The target was the 6-phosphogluconate dehydrogenase NADP-binding domain-containing protein from unclassified Acidobacteriota.

Target sequence: MTRTPVGMIGLGIMGSAMSANLIKAGNDVIGYDILAKRRQAHRRAGGHIARSCSDVGSRASVVMSNRR

Starting minibinder sequence: DFRMNLVAAPGAGSRSTQRAFALFGRLLEEEIEKAPHGSPRERRRRERFLEREARRARREGLISDEQARILIAFVRFFFALLQ

The two are predicted to dock like this:
């Protein structure tokens, strides 16, 4: 698909579950989290990793941002 | 202590577009507080309402077709996680 990606800032419980469902539905998900292990889990689930929150914003069409 | 925002990317829409996404984000965030106290039937009704409102926003030109597709997916998957 040539559409721009969906952005996810925060890859905790909600963000990772949402991202997994979005990926299964055929969306490209650009994610970021400060915790490296959360970023690694997102990549293993088929997601793409941004370098920062601003990187998500520059690359995605719509962004969900989550805070703990 | 969970907080959530939905935003269109910079340059991906008007101020009205950004307000639409912000409203949906607040309504979904409220669902986290409602879930322990609401019935599944009431949650499904609110989910359907939000999906219809996203389609209305698309028809009114407030969000693009692609933005509406993404927003509807967010609504569906968010409510699925509340079950």
């Amino acid at each position: 698909m040539t559409r721009t990606p969906v952005g996810m800032i925060g890859l905790g419980i909600m963000g990772s579950a949402m991202s997994a469902n979005l990926i299964k539905a055929g969306n490209d998900v650009i994610g970021y989290d400060i915790l490296a292990k959360r970023r690694q889990a997102h990549r293993r689930a088929g997601g793409h990793i941004a370098r920062s929150c601003s990187d998500v914003g520059s690359r995605a069409s719509v962004v969900m941002s989550n805070r703990r | 202590d969970f907080r959530m925002n939905l935003v269109a990317a910079p340059g991906a829409g008007s101020r009205s577009t950004q307000r639409a996404f912000a409203l949906f984000g607040r309504l979904l965030e409220e669902e986290i507080e409602k879930a322990p106290h609401g019935s599944p039937r009431e949650r499904r009704r609110r989910e359907r309402f939000l999906e219809r409102e996203a389609r209305r926003a698309r028809r009114e030109g407030l969000i693009s077709d692609e933005q509406a597709r993404i927003l509807i997916a967010f609504v569906r998957f968010f409510f699925a996680l509340l079950q």

All structures and effects on binding described here are a model's predictions, plausible but never measured.

## Variant 1: F74->L

In the starting design, F74 on the binder's third helix lay against target V6, M18, L22, V62 and M64. Put simply, F74->L was predicted to make the binder hold the target far less tightly.

The model could no longer place the binder with confidence, so there were no reliable new contacts to explain the loss. The starting sequence remained the working design.

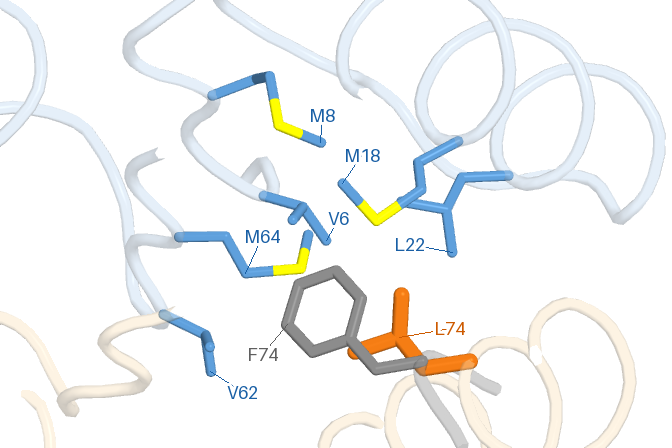
Close-up of F74->L, with the old side chain in gray, the new one in orange, and target V6, M8, M18, L22, V62 and M64 in blue. These views use one predicted model apiece and draw its polar contacts as dashes; the description keeps to bonds found in a majority of the models.

## Variant 2: F77->A

One turn along helix 3, binder F77 touched target M18, N21, L22 and A25. In this model, F77->A appeared to leave the binder better at binding the target, and it entered the working design.

A77 still reached M18 and L22 and gained a backbone hydrogen bond to N21. Binder V7 lost its packing against target V63, as did binder L81 against target M14. The small methyl group probably let helix 3 settle more comfortably against the target helix.

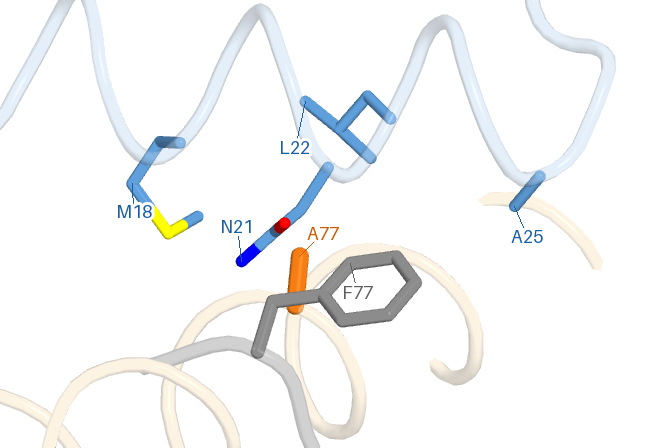
F77->A beside target M18, N21, L22 and A25.

## Variant 3: A80->T

Binder A80, also on helix 3, only grazed target N21. With A80->T, recognition of the target was expected to continue much as before.

Threonine made the same marginal contact, suggesting that this position had room for a hydroxyl group but little use for one. The mutation was not kept.

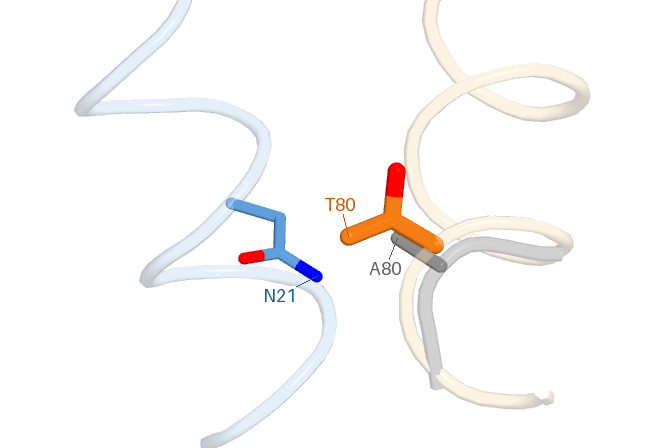
A80->T near target N21.

## Variant 4: R3->H

R3, in the binder's strand, shared a backbone hydrogen bond with target R67. R3->H was predicted to be about neutral for binding and was not carried forward.

Histidine kept the same bond. Strands pair through their main chains, which probably explains why replacing this side chain mattered little.

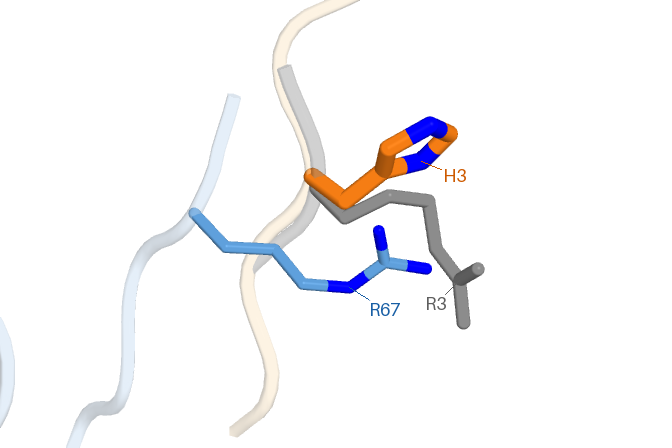
Binder R3->H opposite target R67.

## Variant 5: R3->M + R69->A

Binder R3 paired with the backbone of target R67, while binder R69 on helix 3 hydrogen-bonded to N27 in a target loop. For the R3->M + R69->A variant, the computed strength of binding shrank, and both mutations were dropped.

M3 preserved the backbone bond, but A69 had no lasting contact with the target, and binder F74 came away from target M18. Since position 3 had tolerated histidine, losing the long hydrogen-bond donor at 69 was the likelier cause, although neither mutation was tested alone.

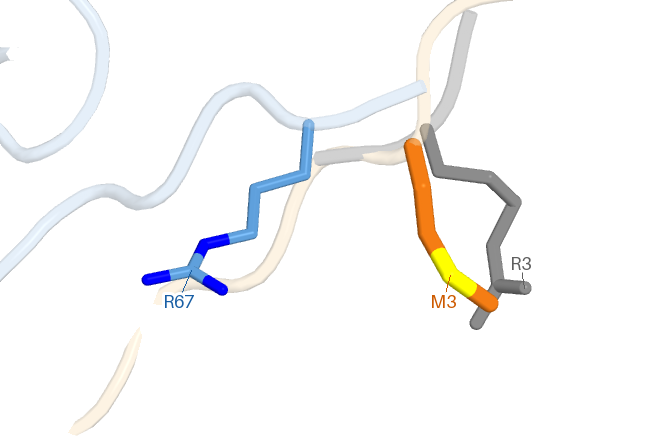
Binder R3->M opposite target R67.

## Variant 6: I32->W + L81->E

Binder I32 on helix 1 just brushed target M14, and binder L81 on helix 3 rested on target A17 and M18. In short, I32->W + L81->E loosened the binder's predicted grip, so the working design stood.

W32 packed against M14. E81 kept A17 and hydrogen-bonded to target N21, but both it and binder F74 lost M18. A charge beside a nonpolar patch or the bulk of tryptophan could have outweighed the new contacts, and the two effects could not be separated.

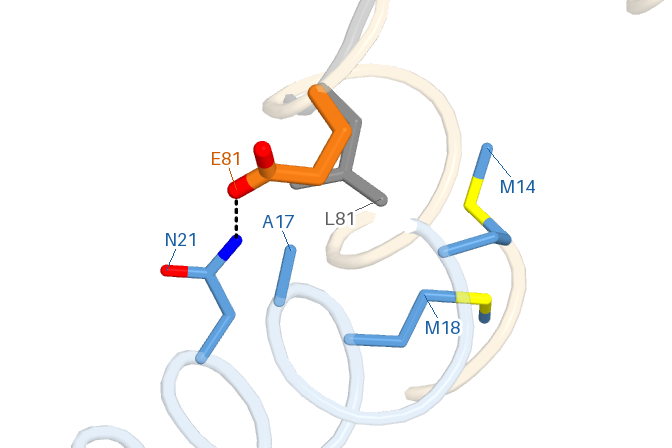
L81->E with target M14, A17, M18 and N21.

## Variant 7: P10->A + A77->I

P10, in a binder loop, scarcely reached target G57. Binder A77 sat against target M18 and L22, with a backbone hydrogen bond to N21. As modelled, P10->A + A77->I left the binder worse at binding, and the pair was discarded.

A10 remained peripheral. I77 touched M18, N21 and L22 but lacked the hydrogen bond, while binder V7 regained its packing against target V63. This resembled the arrangement with F77 and suggested that bulk at 77 held the helices apart, though the loss of a rigid proline may also have contributed.

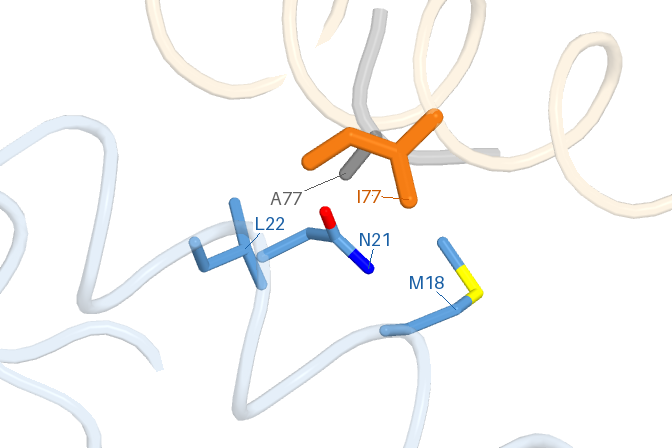
A77->I beside target M18, N21 and L22.

## Variant 8: L81->N

Near the end of helix 3, binder L81 contacted target A17 and M18. Recognition of the target was predicted to stay about the same once L81->N was made.

N81 kept both contacts and added a hydrogen bond to target N21, while binder F74 lost touch with M18. The new bond may only have offset the reduced nonpolar packing. Leucine stayed in the working design.

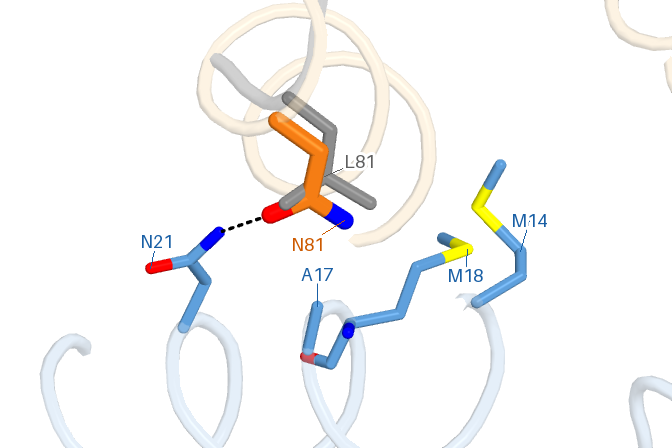
L81->N with target M14, A17, M18 and N21.

## Variant 9: R3->P + F78->D

Binder R3 was backbone-bonded to target R67, and binder F78 on helix 3 covered target M14 and M18. R3->P + F78->D was computed to be highly unfavorable for binding and was rejected.

P3 touched R67 without the hydrogen bond, and D78 retained only M18. Binder F2 also lost target N66, and binder F74 lost M18. Either mutation could have done the damage: proline lacks the backbone NH used in strand pairing, and aspartate puts a charge where an aromatic ring suited the methionines.

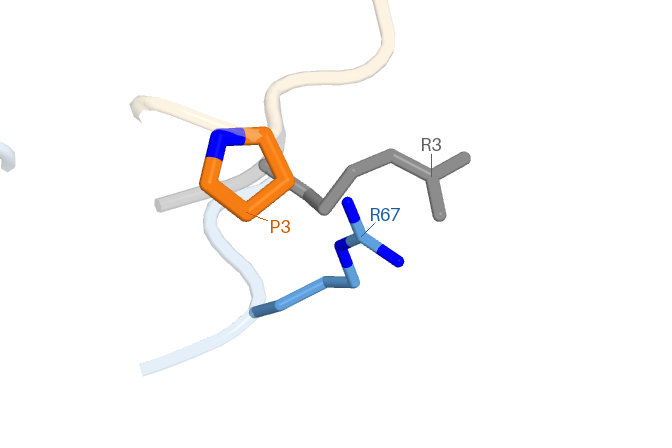
Binder R3->P opposite target R67.

## Variant 10: L6->V

L6, in the binder's strand, leaned on target M64. For the L6->V variant, the predicted strength of binding fell, so leucine was retained.

The valine still touched M64, but binder F74 no longer met target M18. A shorter, beta-branched side chain may have filled the space between the two proteins less well.

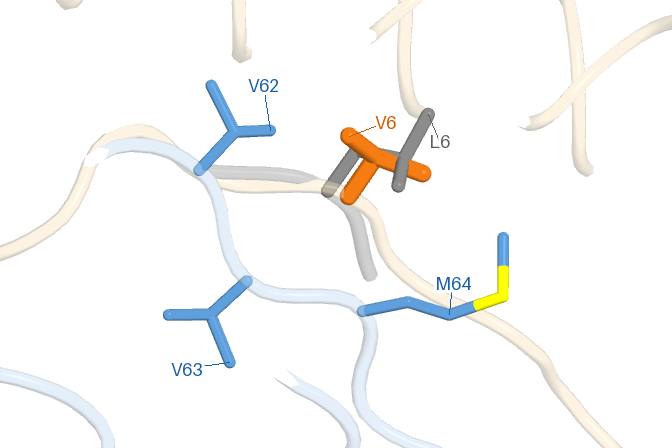
Binder L6->V beside target V62, V63 and M64.

## Variant 11: I32->T

Binder I32 on helix 1 made only glancing contact with target M14. Simply put, I32->T made the modelled binder stick less tightly, and it was set aside.

T32 grazed M14 in the same way, so the contacts did not explain the result. One possibility is that isoleucine supported the binder's own hydrophobic core better than the smaller, polar threonine.

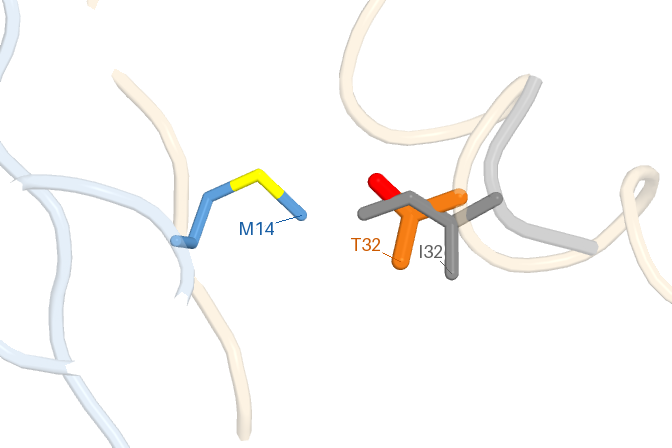
I32->T near target M14.

## Variant 12: A8->I

A8, at the end of the binder's strand, lay just within reach of target S61 and V62. In this model, A8->I appeared to make the binder better at binding, and it joined F77->A in the working design.

I8 touched those residues just as lightly, leaving no new contact to account for the gain. Isoleucine favors strand conformations and may have steadied the segment that paired with the target.

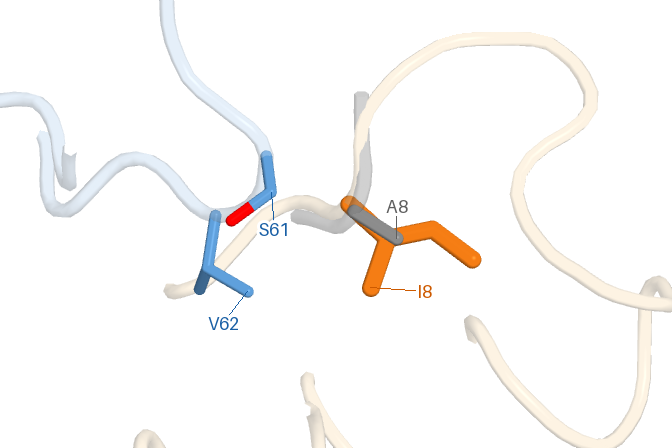
A8->I near target S61 and V62.

## Variant 13: A77->M

Binder A77 now nestled against target M18, N21 and L22, with its backbone hydrogen bond to N21. With A77->M, recognition of the target was expected to deteriorate sharply. Alanine stayed.

M77 touched the same residues but lost the hydrogen bond, and binder V7 again packed against target V63. Phenylalanine and isoleucine had shown the same pattern, which strengthened the inference that close approach of the helices needed a small residue here.

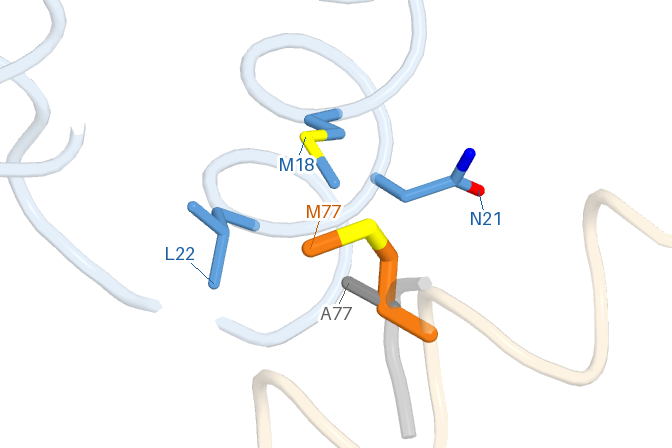
A77->M beside target M18, N21 and L22.

## Variant 14: V7->S + F74->V

V7, in the binder's strand, paired with the backbone of target V63, while binder F74 contacted target V6, M18, L22 and M64. V7->S + F74->V was predicted to be favorable for binding, and both mutations entered the working design.

S7 kept the backbone bond, and V74 only skimmed target V6, M18 and L22. Binder Q67 gained a hydrogen bond to target S61 and packing against V62, perhaps because helix 3 could shift toward the target's strand. Neither mutation could be credited alone. The contrast with F74->L, tried on a different background, suggested that the effect of removing this ring depended on its replacement or its neighbors.

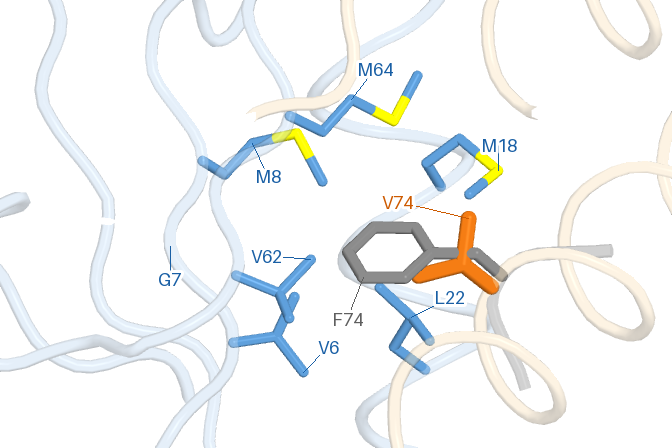
F74->V among target V6, G7, M8, M18, L22, V62 and M64.

## Variant 15: L81->F

Binder L81 still lay on target A17 and M18. For the L81->F variant, the computed strength of binding held roughly steady, and the mutation was not adopted.

F81 kept A17 and exchanged M18 for target M14. Binder F2 gained target I13 but lost N66, and binder M4 gained target M14. The larger ring seemed to redistribute the packing without improving it.

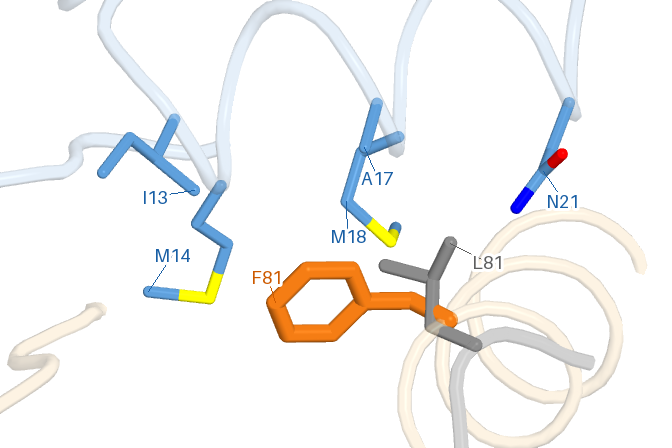
L81->F with target I13, M14, A17, M18 and N21.

## Variant 16: D1->K

D1, at the binder's N-terminus, hardly touched target R67 and R68. In plain terms, D1->K was predicted to leave the binder sticking much as before, so the working design did not change.

K1 was equally peripheral. Reversing a charge near two arginines probably mattered little because neither side chain engaged them closely.

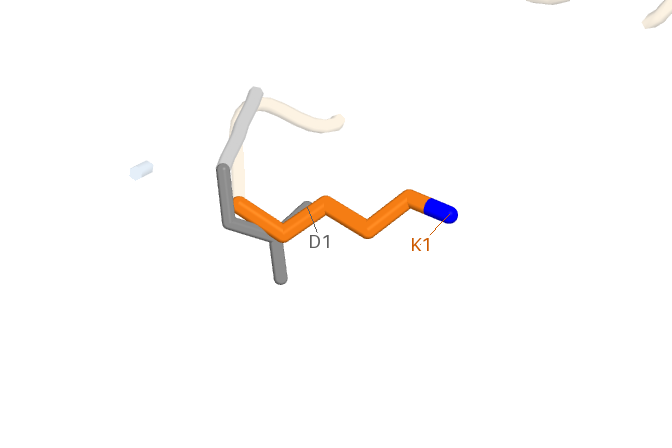
Binder D1->K, with no target residue close enough to be drawn.

## Variant 17: R3->A

Binder R3 continued to meet target R67 through a backbone hydrogen bond. In the model, R3->A left the binder no better or worse at binding, and it was not kept.

The bond survived with alanine. Together with the histidine result, this suggested that the main chain did the work at position 3.

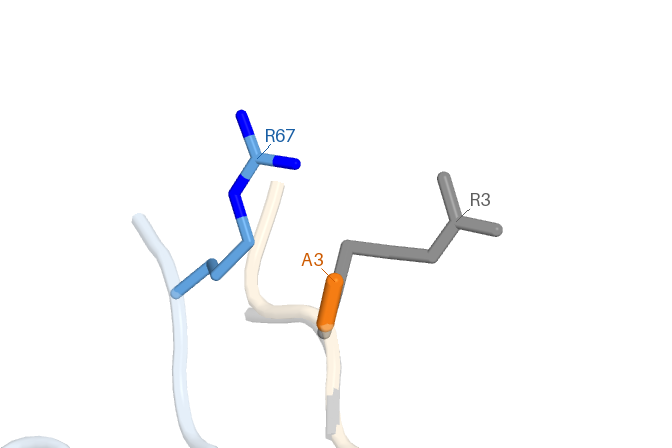
Binder R3->A opposite target R67.

## Variant 18: F2->V

F2, in the loop before the binder's strand, touched target M14 and N66. F2->V was computed to be roughly neutral for binding, and phenylalanine was retained.

V2 kept M14 and gave up N66. A smaller nonpolar side chain was apparently enough at this edge of the interface.

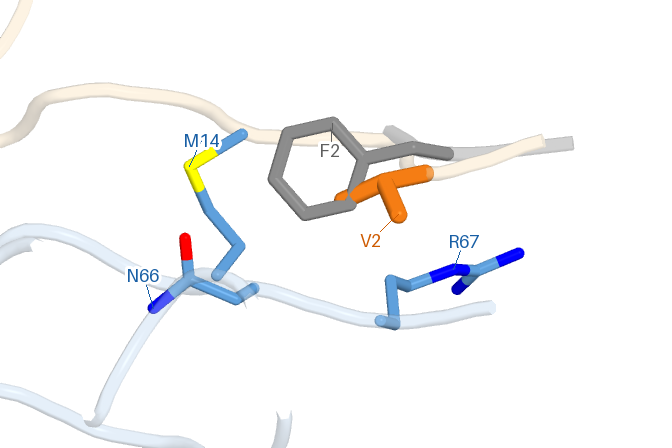
F2->V near target M14, N66 and R67.

## The final design

Variant 14 was the best overall. It carried V7->S + A8->I + F74->V + F77->A, had a confidently modelled interface, and was predicted to bind far better than the starting design.

Final sequence: DFRMNLSIAPGAGSRSTQRAFALFGRLLEEEIEKAPHGSPRERRRRERFLEREARRARREGLISDEQARILIAVVRAFFALLQ

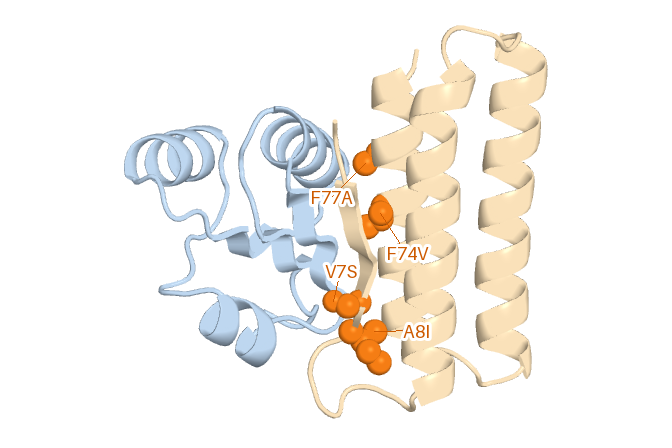
The whole final complex, with the target in pale blue, the binder in pale orange, and side chains that differ from the start as orange spheres.

## What the target wanted from a binder

The predictions favored a binder strand whose backbone at positions 3, 5 and 7, continuing into loop residue 9, paired with target R67, S65, V63 and S61. Leucine suited binder position 6, against target M64, better than valine did, and isoleucine was preferred to alanine at 8.

On helix 3, the clearest preference was for a small residue, alanine, at 77, facing target M18, N21 and L22. The best design also kept aromatic F78 on target M14 and M18, nonpolar I70 on target V6 and V62, and helix 1's F21 on V62. Its polar E66, Q67 and R69 hydrogen-bonded to target T4, S61 and N27, respectively. None of these supporting residues was tested alone, and valine at 74 was tried only alongside serine at 7.

The predictions argued against bulk at binder position 77, threonine at 32 and, in the starting background, leucine at 74. Proline at 3, aspartate at 78 and alanine at 69 were suspect from paired mutations, as were tryptophan at 32 and glutamate at 81. The single mutations tried at binder positions 1, 2, 3, 80 and 81 made little difference to predicted binding.